A nanobody against a response regulator domain, one change at a time

The starting design was a 118-residue nanobody set against a helix and a neighboring loop of its target, a response regulatory domain-containing protein from Gammaproteobacteria. Nothing was measured; every structure and effect described here is a computed prediction.

Target sequence: MDLKNEKLILVVDDDVDTLEIAALLLSDIGYAVVTAADAQEALEHIDTYPGIDLLFTDLQMPGMLDGYGLISYLRSNGNNVPAILTSGLGRSPNGLPERTIFLSKPYTRGGLVQQIETFVGH

Starting nanobody: EVQLVESGGGLVQPGGSLTLSCAASGSSISGDFVAWYRQAPGKKRELVAGINSRRITTYADSVKGRFTISRDNAKNSVYLQMNSLRAEDTAVYYCAVLDQDRIWPGHWGQGTLVTVSS

Numbering is sequential along each chain and follows no antibody scheme. The nanobody's CDR1, CDR2 and framework Leu47 covered the target helix from Asp17 to Asp28, while CDR3 reached the target's Pro106 to Arg109 stretch. Each mutant carried one change to the nanobody, and was built from and compared with the best design so far.

Asn52Lys replaced a CDR2 asparagine that hydrogen-bonded to the target's Ser27 and Leu24 backbone and rested against its Asp28. Predicted affinity fell sharply. The mutant could not be placed reliably, but lysine is probably too long to reproduce those close hydrogen bonds.

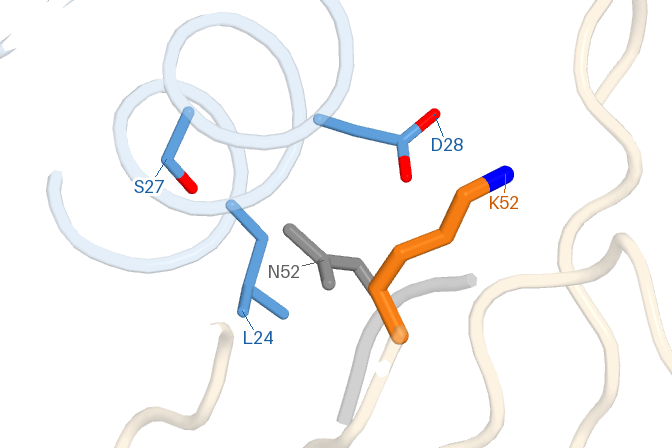
Asn52Lys laid onto the earlier pose, with the old side chain gray, the new one orange, and target Leu24, Ser27 and Asp28 blue. Dashes in these pictures mark polar contacts in a single prediction; only those that persist from model to model count as bonds in the text.

Asn52Phe put an aromatic ring in place of the same hydrogen-bonding amide. The predicted effect was negative. Again the pose was uncertain; a bulky ring with no polar groups presumably cannot stand in for asparagine.

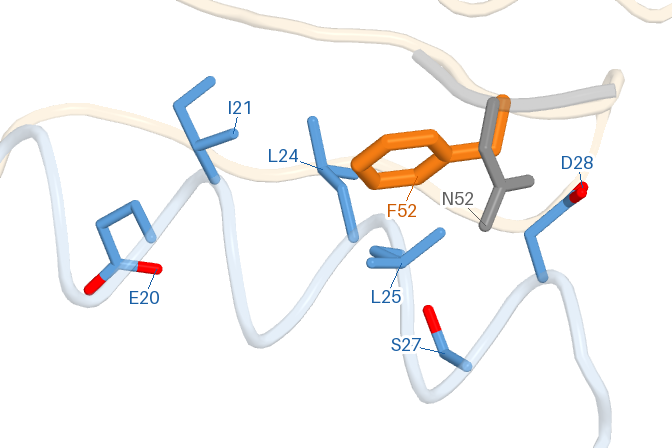
Asn52Phe on the earlier pose, with target Leu24, Ser27 and Asp28.

Asp101Glu lengthened a CDR3 residue whose backbone hydrogen-bonded to that of target Arg109. Predicted affinity rose, and the change was carried forward. Glutamate made the same backbone bond, so the contacts do not explain the gain.

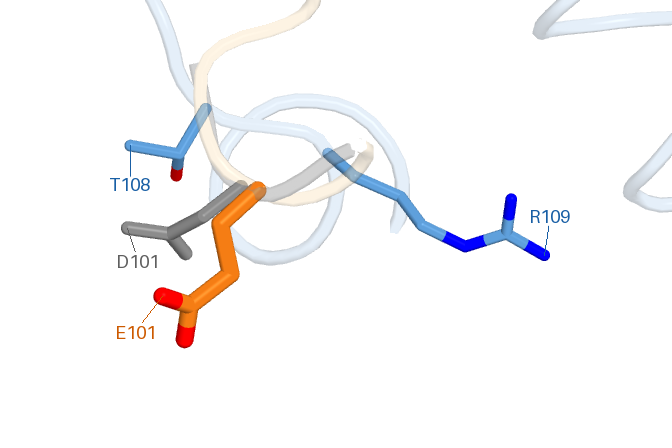
Asp101Glu beside target Thr108 and Arg109.

Gln100Leu altered the neighboring glutamine, which only grazed target Arg109. It was computed to be strongly unfavorable. No dependable pose emerged, and so slight an original contact leaves the cause unclear, though glutamine may help shape CDR3.

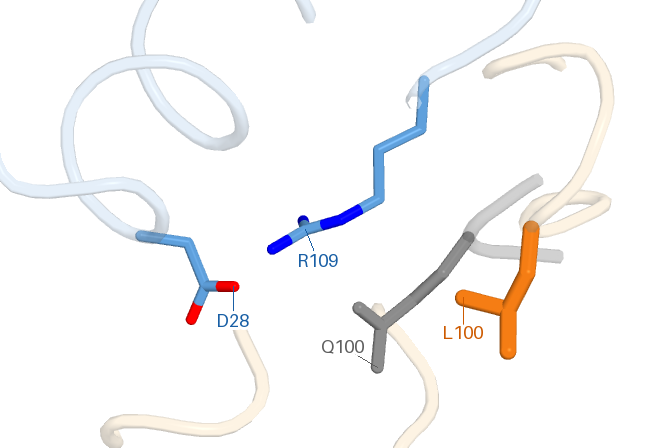
Gln100Leu with target Asp28 and Arg109.

Asn52Lys was then made in the Glu101 background, where the asparagine still bonded to target Leu24 and Ser27. The predicted effect was large and negative. The pose was once more unresolved, suggesting that Glu101 could not compensate for losing this asparagine.

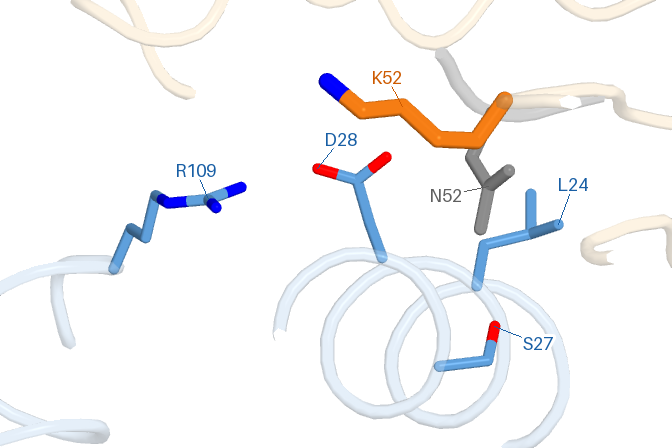
Asn52Lys on the earlier pose, with target Leu24, Ser27, Asp28 and Arg109.

Phe33Ile exchanged a CDR1 ring that lay against target Leu24, Leu25 and Asp28. Predicted affinity rose greatly, making this the best design so far. Isoleucine touched the same residues, while nearby contacts shifted: among them, nanobody Leu47 traded target Glu20 for Ile21, and nanobody Arg54 gained a hydrogen bond to the target's Ser27 backbone. A smaller aliphatic side chain may fit the two leucines more comfortably.

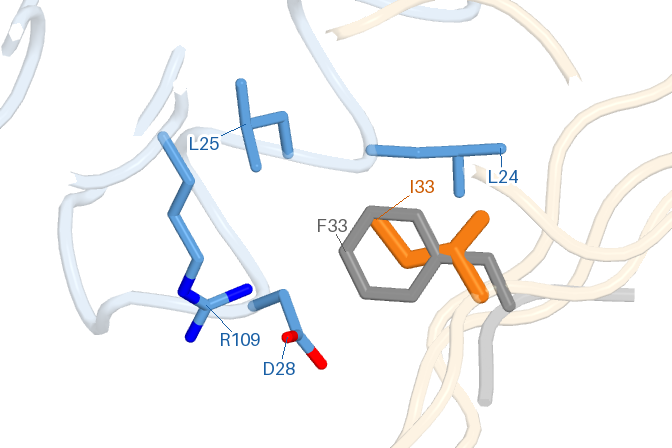
Phe33Ile with target Leu24, Leu25, Asp28 and Arg109.

Ser53Arg enlarged a CDR2 serine that hydrogen-bonded to target Asp28 through both backbone and side chain. The change was computed to be highly unfavorable. Arginine formed a salt bridge with that aspartate but also approached target Arg109, and nanobody Arg54 lost its bond to the target's Ile29 backbone. Repulsion and crowding probably outweighed the new charge pair.

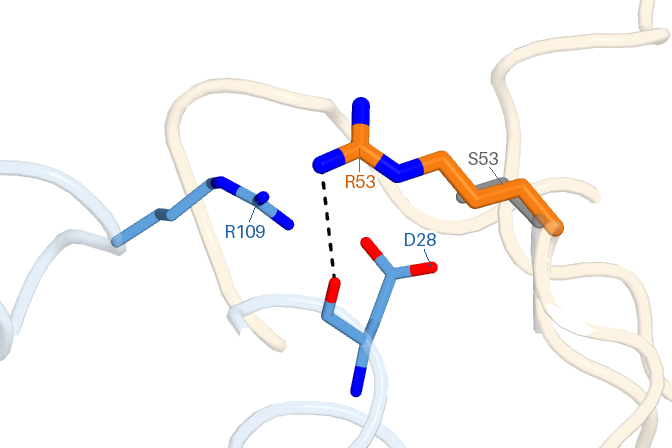
Ser53Arg with target Asp28 and Arg109.

Trp104Tyr swapped a CDR3 tryptophan that only brushed target Pro106. Predicted affinity held about level, and tryptophan stayed. Tyrosine made no lasting target contact, although nanobody Leu47 regained target Glu20. Neither ring seemed to contribute much directly.

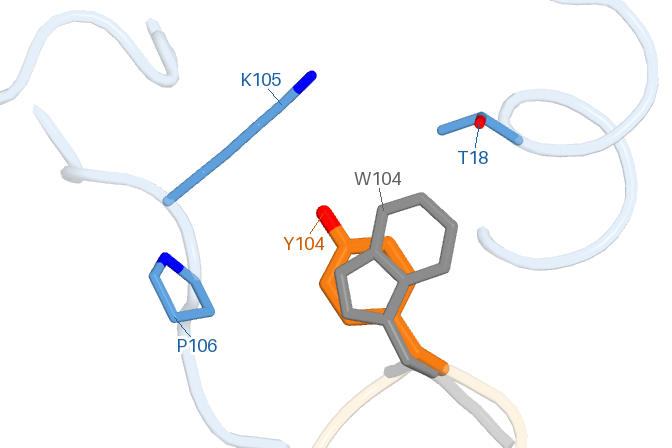
Trp104Tyr with target Thr18, Lys105 and Pro106.

Ile33Met revisited the side chain resting on target Leu24, Leu25 and Asp28. The predicted effect was neutral, so isoleucine remained. Methionine covered the same patch, which appears to accept either aliphatic shape more readily than phenylalanine.

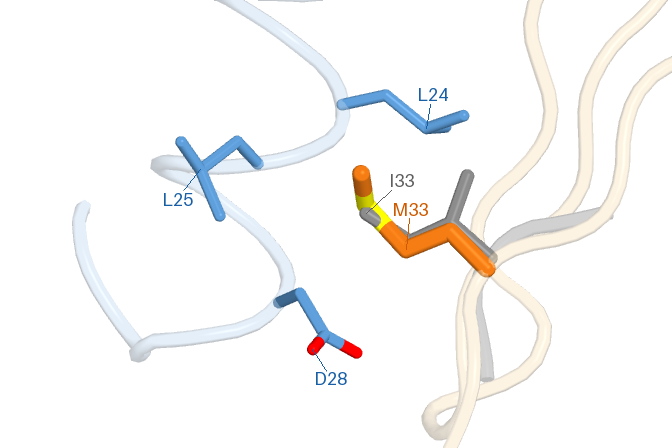
Ile33Met with target Leu24, Leu25 and Asp28.

Arg54Thr shortened a CDR2 arginine that hydrogen-bonded to the target backbone at Ser27, Asp28 and Ile29. Predicted affinity fell. Threonine scarcely reached target Asp28, and nanobody Asn52 lost its bond to target Ser27. The end of a helix exposes backbone carbonyls, which a long, positive side chain is probably better able to satisfy.

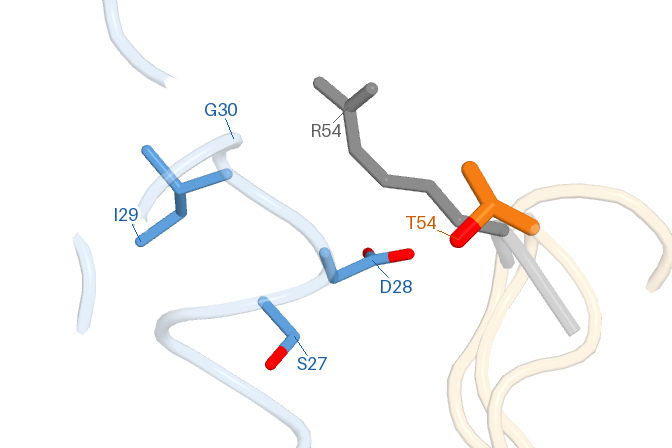
Arg54Thr with target Ser27, Asp28, Ile29 and Gly30.

Thr58Lys replaced a CDR2 threonine that hydrogen-bonded to target Glu20 and leaned on both it and target Leu24. There was little difference in predicted affinity, and threonine was retained. Lysine kept the packing but lost the hydrogen bond, and formed no salt bridge despite the nearby acid.

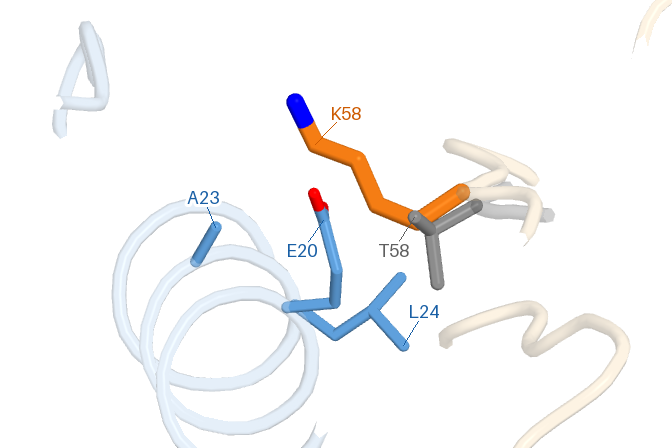
Thr58Lys with target Glu20, Ala23 and Leu24.

Trp104Arg introduced a charge where tryptophan lightly touched target Pro106. The predicted effect was positive, and the change was kept. Arginine had no persistent target contact itself, but nanobody Leu47 and Gln100 now met target Glu20 and Leu25, respectively, and nanobody Glu101 hydrogen-bonded to target Thr108. Nanobody Arg54 gave up its bond to target Ser27. The benefit was probably indirect, perhaps a resettling of CDR3 that tyrosine had not produced.

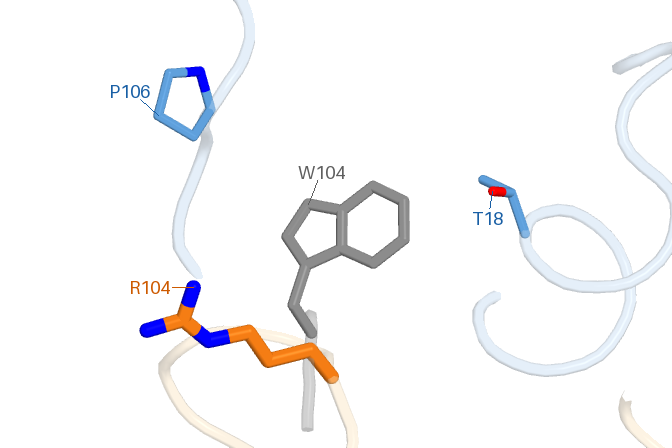
Trp104Arg with target Thr18 and Pro106.

Glu101Gln removed the charge from a residue that pressed against and hydrogen-bonded to target Thr108, and paired backbones with target Arg109. Predicted affinity fell steeply. Glutamine only skimmed target Tyr107, Thr108 and Arg109, and nanobody Gln100 lost target Leu25. Since glutamine and glutamate are nearly the same size, the negative charge likely mattered.

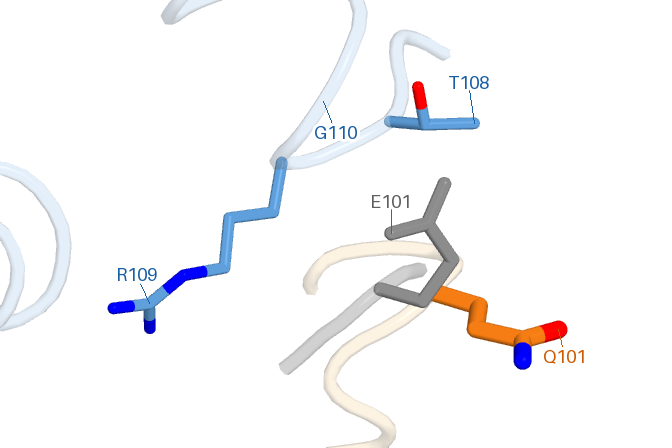
Glu101Gln with target Thr108, Arg109 and Gly110.

Glu101Arg reversed the charge at that same contact with target Thr108 and Arg109. This was computed to be very unfavorable. No trustworthy pose was found, but repulsion from the target's arginine would fit a preference for an acid here.

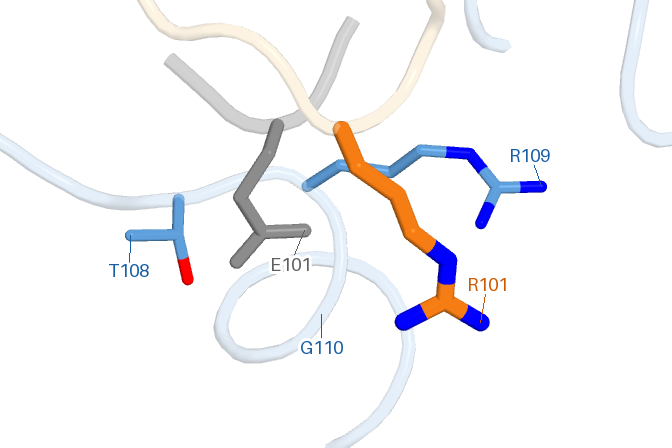
Glu101Arg on the earlier pose, with target Thr108, Arg109 and Gly110.

Thr57Met altered a CDR2 residue in marginal contact with target Leu24. Predicted affinity was essentially unchanged, and the change was set aside. Methionine's contact was just as marginal, suggesting that this position lies at the edge of the interface.

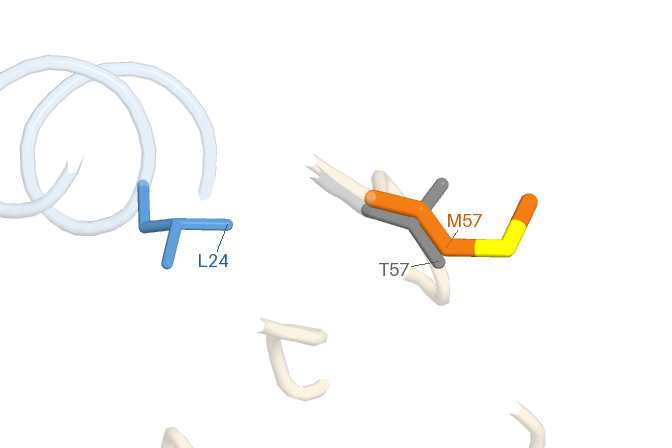
Thr57Met with target Leu24.

Thr58Ile took the hydroxyl from the residue that bonded to target Glu20 and touched target Leu24. The predicted effect was negative. Isoleucine lay against both without the hydrogen bond, and nanobody Leu47 lost target Glu20. Lysine had dropped the same bond at no evident cost, so isoleucine's branched, nonpolar bulk beside an acid may have been the problem.

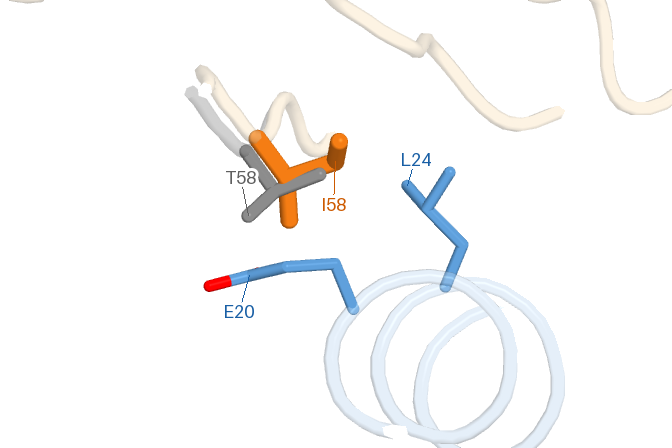
Thr58Ile with target Glu20 and Leu24.

Gly50His added a side chain where a CDR2 glycine just reached target Leu24. Predicted affinity fell by a wide margin. The mutant had no reliable placement; most likely the ring found no room against the helix.

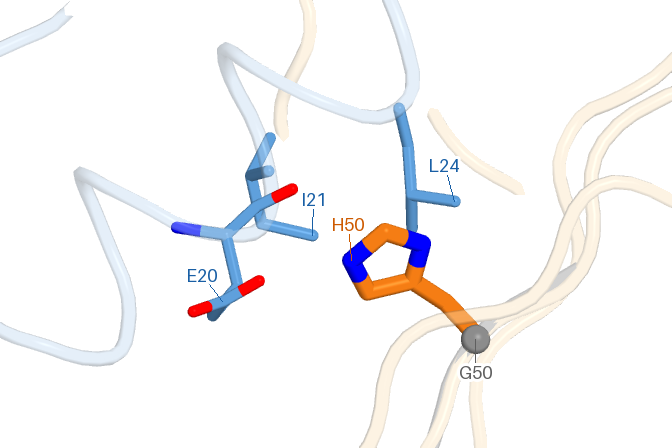
Gly50His on the earlier pose, with target Glu20, Ile21 and Leu24.

The best design overall combined Phe33Ile, Asp101Glu and Trp104Arg. Its interface was modelled with confidence, and its predicted affinity was far above that of the start.

Final nanobody: EVQLVESGGGLVQPGGSLTLSCAASGSSISGDIVAWYRQAPGKKRELVAGINSRRITTYADSVKGRFTISRDNAKNSVYLQMNSLRAEDTAVYYCAVLDQERIRPGHWGQGTLVTVSS

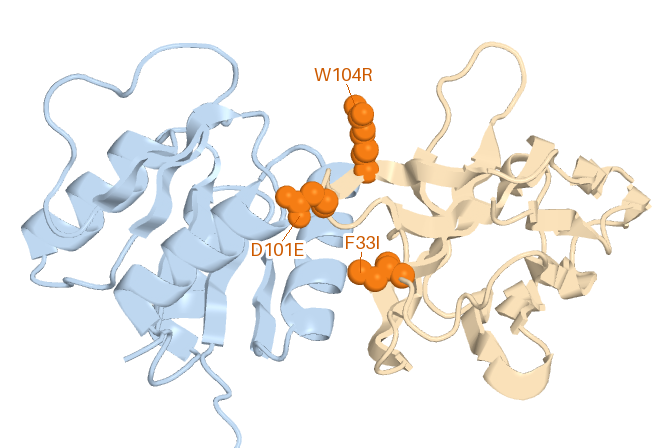
The final complex, with the target pale blue, the nanobody pale orange, and side chains that differ from the start as orange spheres.

Against this target, the predictions favor a binder that covers the helix's hydrophobic face and surrounds it with well-fitted hydrogen bonds. Nanobody position 33 does best with isoleucine or methionine over target Leu24 and Leu25, while nanobody Leu47, Leu98 and Ile103, which were not varied, extend the cover over target Ile21 and Leu25. At the helix end, around target Ser27 and Asp28, the favored nanobody residues are the small, polar Asn52 and Ser53 and the long hydrogen-bond donor Arg54. By target Thr108 and Arg109, they are the acidic Glu101 and its neighbor Gln100.

Elsewhere on the nanobody, arginine is favored at 104, apparently indirectly; position 57 tolerates methionine, and 58 accepts threonine or lysine better than isoleucine. The predictions argue against bulk at 50 and 52, a short side chain at 54, leucine at 100, loss of the charge at 101, and arginine at 53 or 101, near the target's own Arg109.